# Designing a minibinder for a bacterial propanediol utilization protein

The target is a bacterial propanediol utilization protein: MANALTIRIETTGVVRSGNSKAGNEYHMCEAFGHLPGIPYPQRFEYYAAKQNEILPAGHYECDITCRVKDDRLWFEVDPRQARRVASPAAAKAPVQAAS

The starting binder is: GEVVAGYTVNIYQYKDDDTVIVTYEIYDALNNEIDSYTETDSTIEDIKDQLWDKYEAEYPGYLVYALEIPPVKFDDEDFDYTQQGVVYFIIVRQ

Computed backbone of the complex, before any changes:
């Protein structure tokens, strides 16, 4: 039985970067989540410790996991585990023939 | 179930001397900031629990769901350490 839930995320490539007191890089990266039943994408930031953890601007899909805490169901998403997906508009573009 | 409301909460936790301080901002489903708070001697987990209680009280008879990006720890140049988390609360009519 397939039991995976997923969320669509759009990243913008906008990043707020700096160095901590300990001299470690940090990157707060802008993204938008598409939540079920909410018609407007919800803005958030995710953390990246290194430049290569910054998701390039694009469309992504993340798995949703869940846990029970105090009789409440918490859903969790980790953007660092996101998979790049085709844009809905780009996915409908005609394939151009190679000559 | 129909979704009747959604709230995005950005939560920042930092330490000032021996006190753990949490600042959080609440946005509605159109990304408008509708509330902002600062609380002392609280953690991100405390705030998530408090907000869940709040929404259950404000929407009696509805289902509350939460989707979170787990908090990550990072240093801030003004403090010893900081943490940041995001939680979405979704209110659904039964």
């Amino acid at each position: 039985m397939a039991n995976a839930l997923t969320i669509r995320i759009e990243t913008t490539g906008v990043v707020r970067s700096g160095n901590s007191k300990a001299g470690n890089e940090y990157h707060m990266c802008e993204a938008f989540g598409h939540l079920p039943g909410i018609p407007y994408p919800q803005r958030f930031e995710y953390y990246a410790a290194k430049q290569n953890e910054i998701l390039p601007a694009g469309h992504y899909e993340c798995d949703i996991t869940c846990r029970v805490k105090d009789d409440r169901l918490w859903f969790e998403v980790d953007p660092r585990q996101a998979r790049r997906v085709a844009s809905p508009a780009a996915a409908k573009a005609p394939v151009q023939a190679a000559s | 179930g129909e979704v009747v409301a959604g709230y995005t909460v950005n939560i920042y936790q930092y330490k000032d001397d021996d006190t753990v301080i949490v600042t959080y901002e609440i946005y509605d489903a159109l990304n408008n900031e509708i509330d902002s708070y600062t609380e002392t001697d609280s953690t991100i987990e405390d705030i998530k629990d408090q907000l869940w209680d709040k929404y259950e009280a404000e929407y009696p008879g509805y289902l509350v769901y939460a989707l979170e990006i787990p908090p990550v720890k990072f240093d801030d140049e003004d403090f010893d350490y900081t943490q940041q988390g995001v939680v979405y609360f979704i209110i659904v009519r039964q």

All structures and outcomes here are computed predictions, not measurements.

## The binder's strands

What does E to D at position 68 do? This binder glutamate forms a salt bridge with target R67 and pairs its backbone with target F75 and V77. The prediction is essentially unchanged, so the starting design remains the reference, the best so far. Aspartate loses the bridge but keeps the pairing, suggesting the bridge is dispensable.

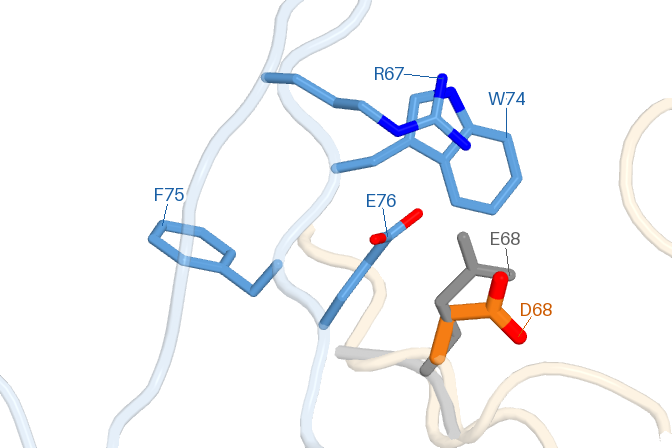
E to D at position 68, with the old side chain gray, the new one orange, and target R67, W74, F75 and E76 blue. The close-ups each come from a single predicted structure, whose polar contacts are dashed; only those that persist from model to model count as bonds in the text.

What about G to Y at position 6, where glycine only grazes target I38? The replacement is computed to be neutral and is dropped. Tyrosine rests against I38, but that extra packing apparently adds little.

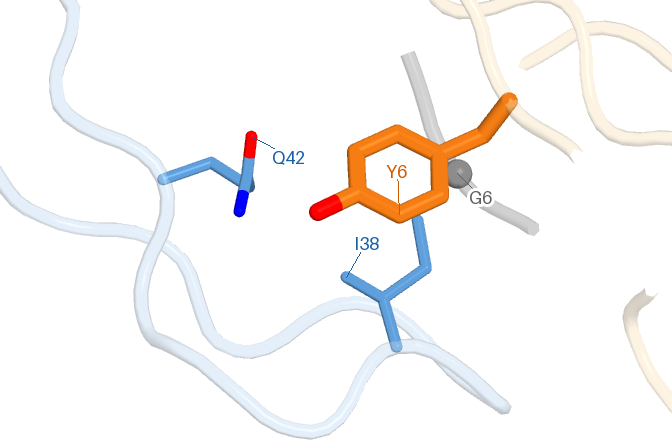
G to Y at position 6, near target I38 and Q42.

## Around target S20, K21 and Y26

How does T to I at position 82 fare? This strand threonine has no consistent target contact. The result is a predicted gain, and this candidate becomes the reference. Isoleucine only brushes target Y26, so the benefit may be indirect: binder Y12 now hydrogen-bonds to target R16 and E45, and binder F74 meets target M28.

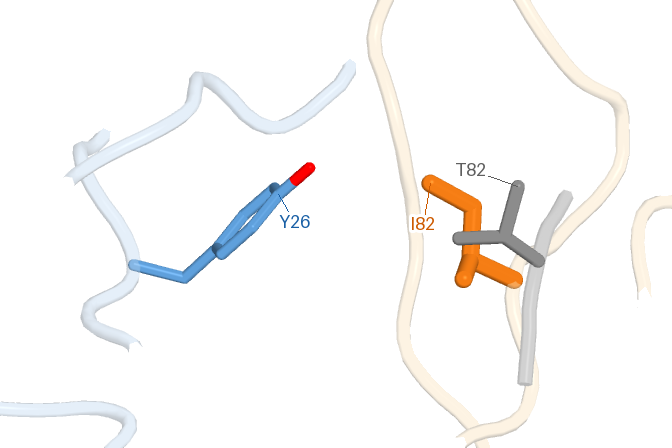
T to I at position 82, near target Y26.

What follows from E to A at position 77? This loop glutamate lies against target N19, and their backbones share a hydrogen bond. The candidate is less likely to bind, by the model. Alanine leaves N19 and just skims target S20 and K21, which suggests the loop has shifted.

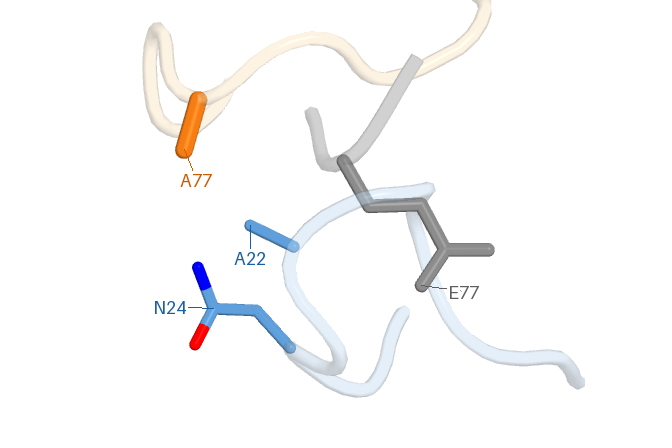
E to A at position 77, near target A22 and N24, with the old binder overlaid on the new pose.

And D to E at position 75? Aspartate touches target S20 and K21, hydrogen-bonding to the latter's backbone. The replacement is computed to be unfavorable. Glutamate loses that bond and makes only glancing contacts, perhaps because it is too long for this arrangement.

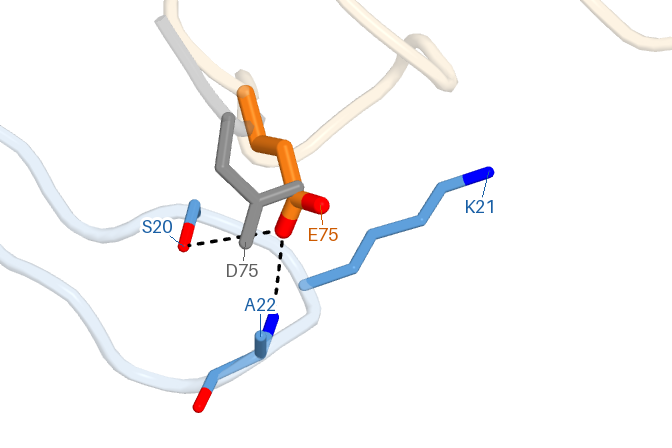
D to E at position 75, near target S20, K21 and A22.

What happens with I to G at position 82, where isoleucine lightly touches target Y26? There is a predicted loss. Glycine makes no lasting contact, and binder D75 lets go of target S20 and K21. A more flexible strand may support the neighboring loop less well.

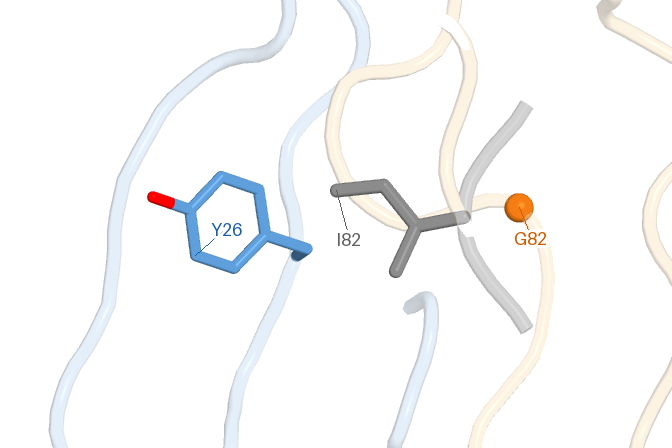
I to G at position 82, near target Y26.

## Backbone bonds and the hydrophobic face

What comes of N to E at position 31? This loop asparagine hydrogen-bonds to the backbone of target P41 and R43. The predicted loss is large. Glutamate leans on R43 without either bond, and binder F74 and D75 also lose contacts. Its side chain cannot donate hydrogen bonds, and its charge may sit poorly beside backbone carbonyls.

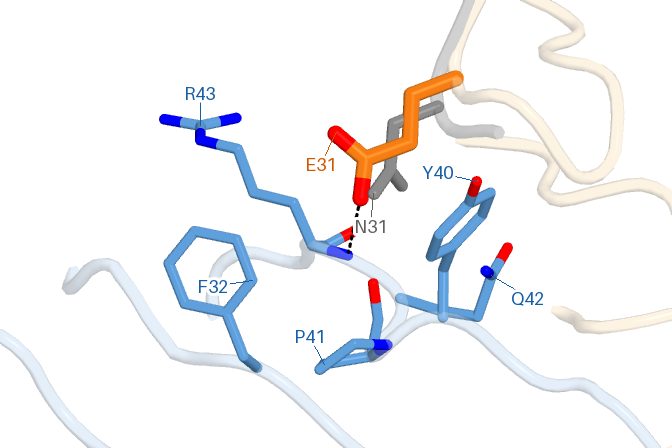
N to E at position 31, near target P41, Q42 and R43.

How about A to L at position 66? Alanine sits against target W74 and pairs its backbone with target F75. By the model, this candidate is far less likely to bind. Leucine keeps the pairing but loses the W74 contact, probably because only a small side chain fits there.

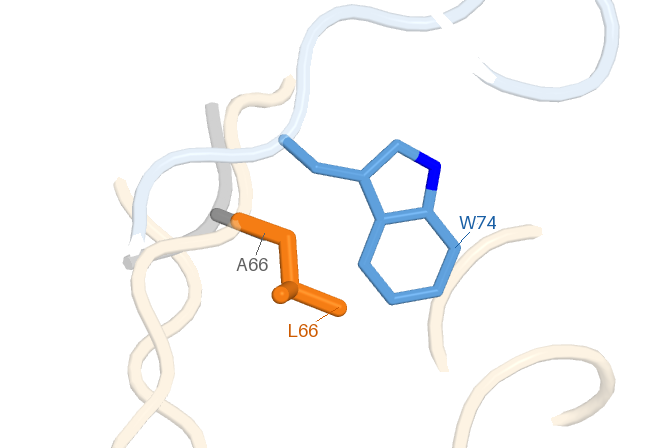
A to L at position 66, near target W74.

What is the effect of Y to F at position 88, where tyrosine nestles among target L35, Q42 and F44? It is computed to be favorable and joins the reference. Phenylalanine keeps the same neighbors, so this largely hydrophobic site may prefer a ring without a hydroxyl. Elsewhere, binder D75 loses its hold on target K21.

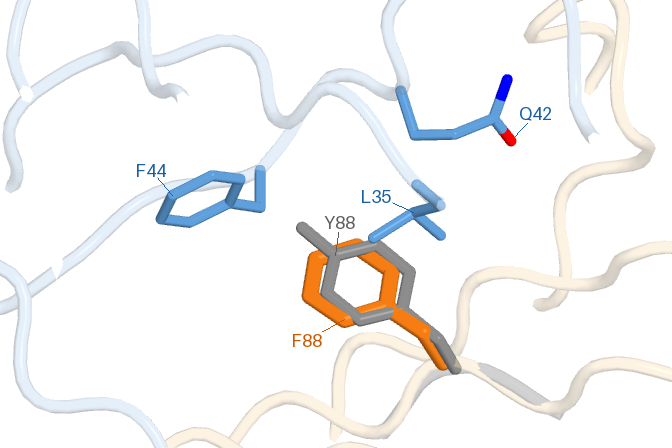
Y to F at position 88, near target L35, Q42 and F44.

What does P to Y at position 70 bring? This loop proline rests on target E76. The outcome is a predicted loss. Tyrosine gains a backbone hydrogen bond with target V77 and touches target D78, so the contacts do not readily explain the result.

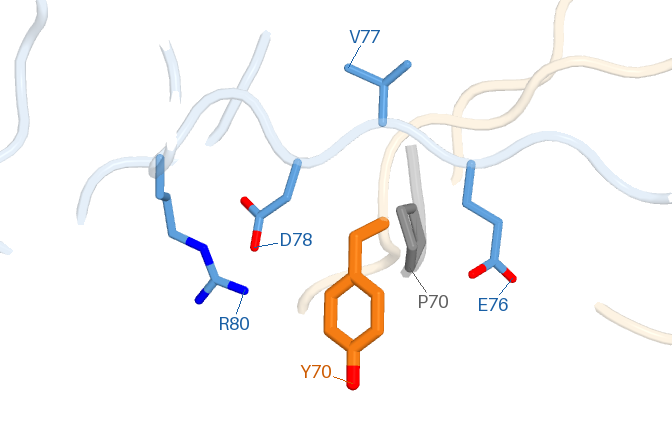
P to Y at position 70, near target E76, V77, D78 and R80.

And P to K at position 70, replacing the same proline beside target E76? The prediction holds level, and the reference keeps proline. Lysine also bonds to target V77 through the backbone, while touching both target E76 and D78. Its positive charge may suit these acids better than an aromatic ring does.

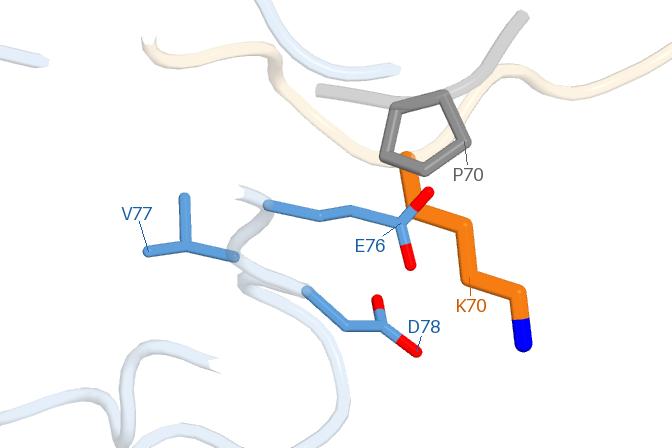
P to K at position 70, near target E76, V77 and D78.

How does N to T at position 31 turn out, given asparagine's bonds to target P41 and R43? It is computed to be neutral and is not kept. Threonine makes no stable contact, but binder N10 now reaches target F44 and E45, possibly compensating. Lost bonds alone therefore seem not to explain glutamate's result here.

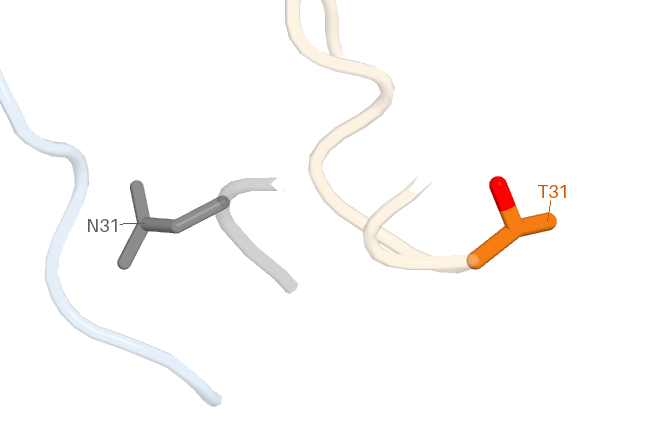
N to T at position 31, with the old binder overlaid on the new pose and no target residue close enough to draw.

## Polar and aromatic contacts across the interface

What does D to E at position 75 do in the current reference, where aspartate touches only target S20? The candidate is more likely to bind, by the model, and becomes the reference. Glutamate skims target N19, S20 and Y26, while binder Y12 gains packing with target M28 and binder E77 with target N19. The same replacement was unfavorable earlier; the difference may be that there is no longer a bond to target K21 to lose.

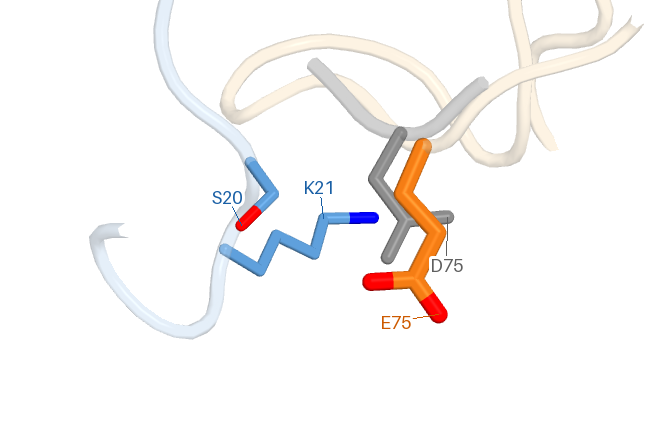
D to E at position 75, near target S20 and K21.

What about E to L at position 68? Besides its backbone pairing, glutamate bridges to target R67 and touches target W74 and E76. This is computed to be unfavorable. Leucine keeps the pairing and the E76 contact but loses R67 and W74. Since aspartate gave up the bridge harmlessly, the cost may lie in lost polarity or W74 packing.

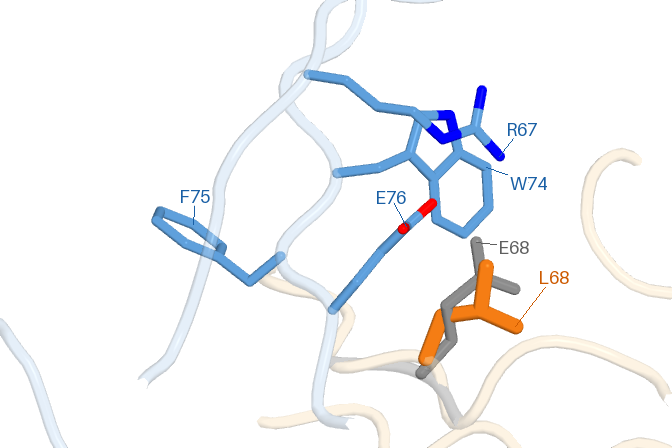
E to L at position 68, near target R67, W74, F75 and E76.

What results from L to S at position 30, where leucine grazes target Y40? There is no clear predicted change, and leucine stays. Serine touches Y40 just as lightly, suggesting this side chain contributes little.

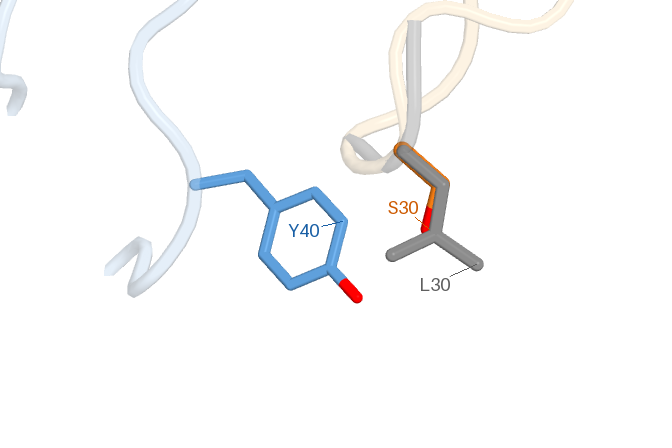
L to S at position 30, near target Y40.

How does F to L at position 74 fare, with phenylalanine lying against target Y26 and Y47? Binding is less likely, by the model. Leucine reaches only Y47, and binder D76 and E77 lose hydrogen bonds to the target. The ring probably helps hold that loop in place.

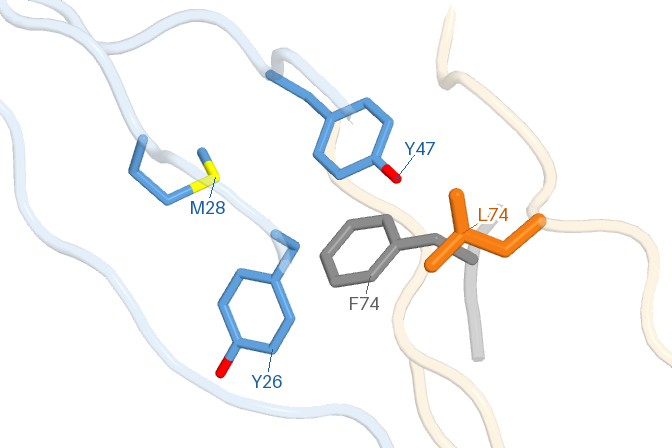
F to L at position 74, near target Y26, M28 and Y47.

And E to Q at position 56, where a helix glutamate forms a salt bridge with target R72? The computed effect is negligible, so the reference stands. Glutamine hardly reaches R72, but binder D53 also pairs with that arginine and may suffice.

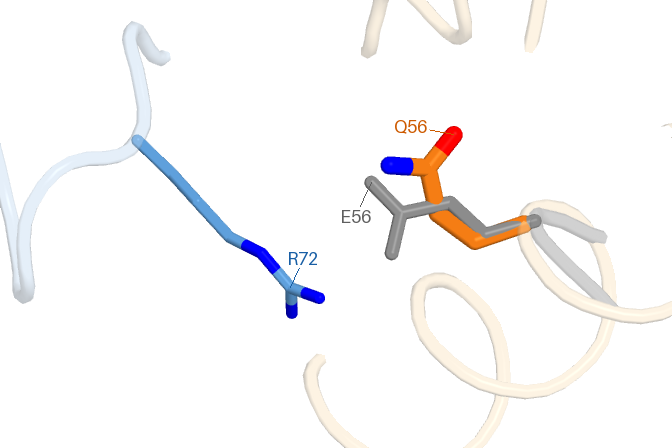
E to Q at position 56, near target R72.

What happens with Y to R at position 12? Tyrosine hydrogen-bonds to target R16 and E45 and presses against target M28. A predicted loss follows. Arginine keeps none of these contacts, perhaps because R16 repels it and it lacks a ring to lay against M28.

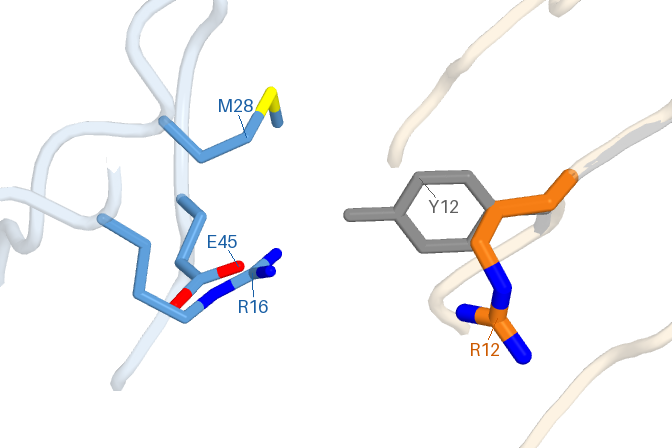
Y to R at position 12, near target R16, M28 and E45.

## The whole interface

The best design carries T to I at position 82, Y to F at position 88 and D to E at position 75, together a large predicted gain over the start.

Its sequence is: GEVVAGYTVNIYQYKDDDTVIVTYEIYDALNNEIDSYTETDSTIEDIKDQLWDKYEAEYPGYLVYALEIPPVKFEDEDFDYIQQGVVFFIIVRQ

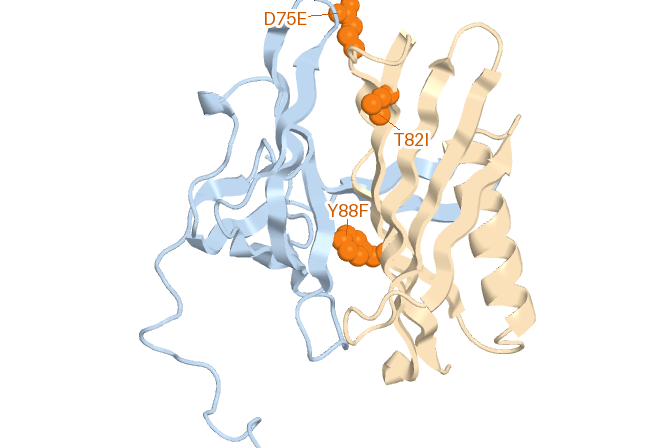
The final complex, with the target pale blue, the binder pale orange and the replaced side chains as orange spheres.

The predictions favor a binder strand that pairs with target F75 and V77 through positions 66 and 68, with small alanine at 66 and an acid at 68. They also favor aromatic rings: phenylalanine at 88 against target L35 and F44, phenylalanine at 74 against target Y26 and Y47, and tyrosine at 12 bonding to target R16 and E45.

Near target N19 and Y26, they favor isoleucine at binder position 82 and glutamate at 77, with glutamate at 75 favorable only once phenylalanine occupies 88. Acids on the binder's helix meet target K69 and R72, though position 56 can do without its charge. The choices they disfavor are leucine at 66 and glutamate at 31 above all, followed by leucine at 68 or 74, arginine at 12, tyrosine at 70, alanine at 77 and glycine at 82.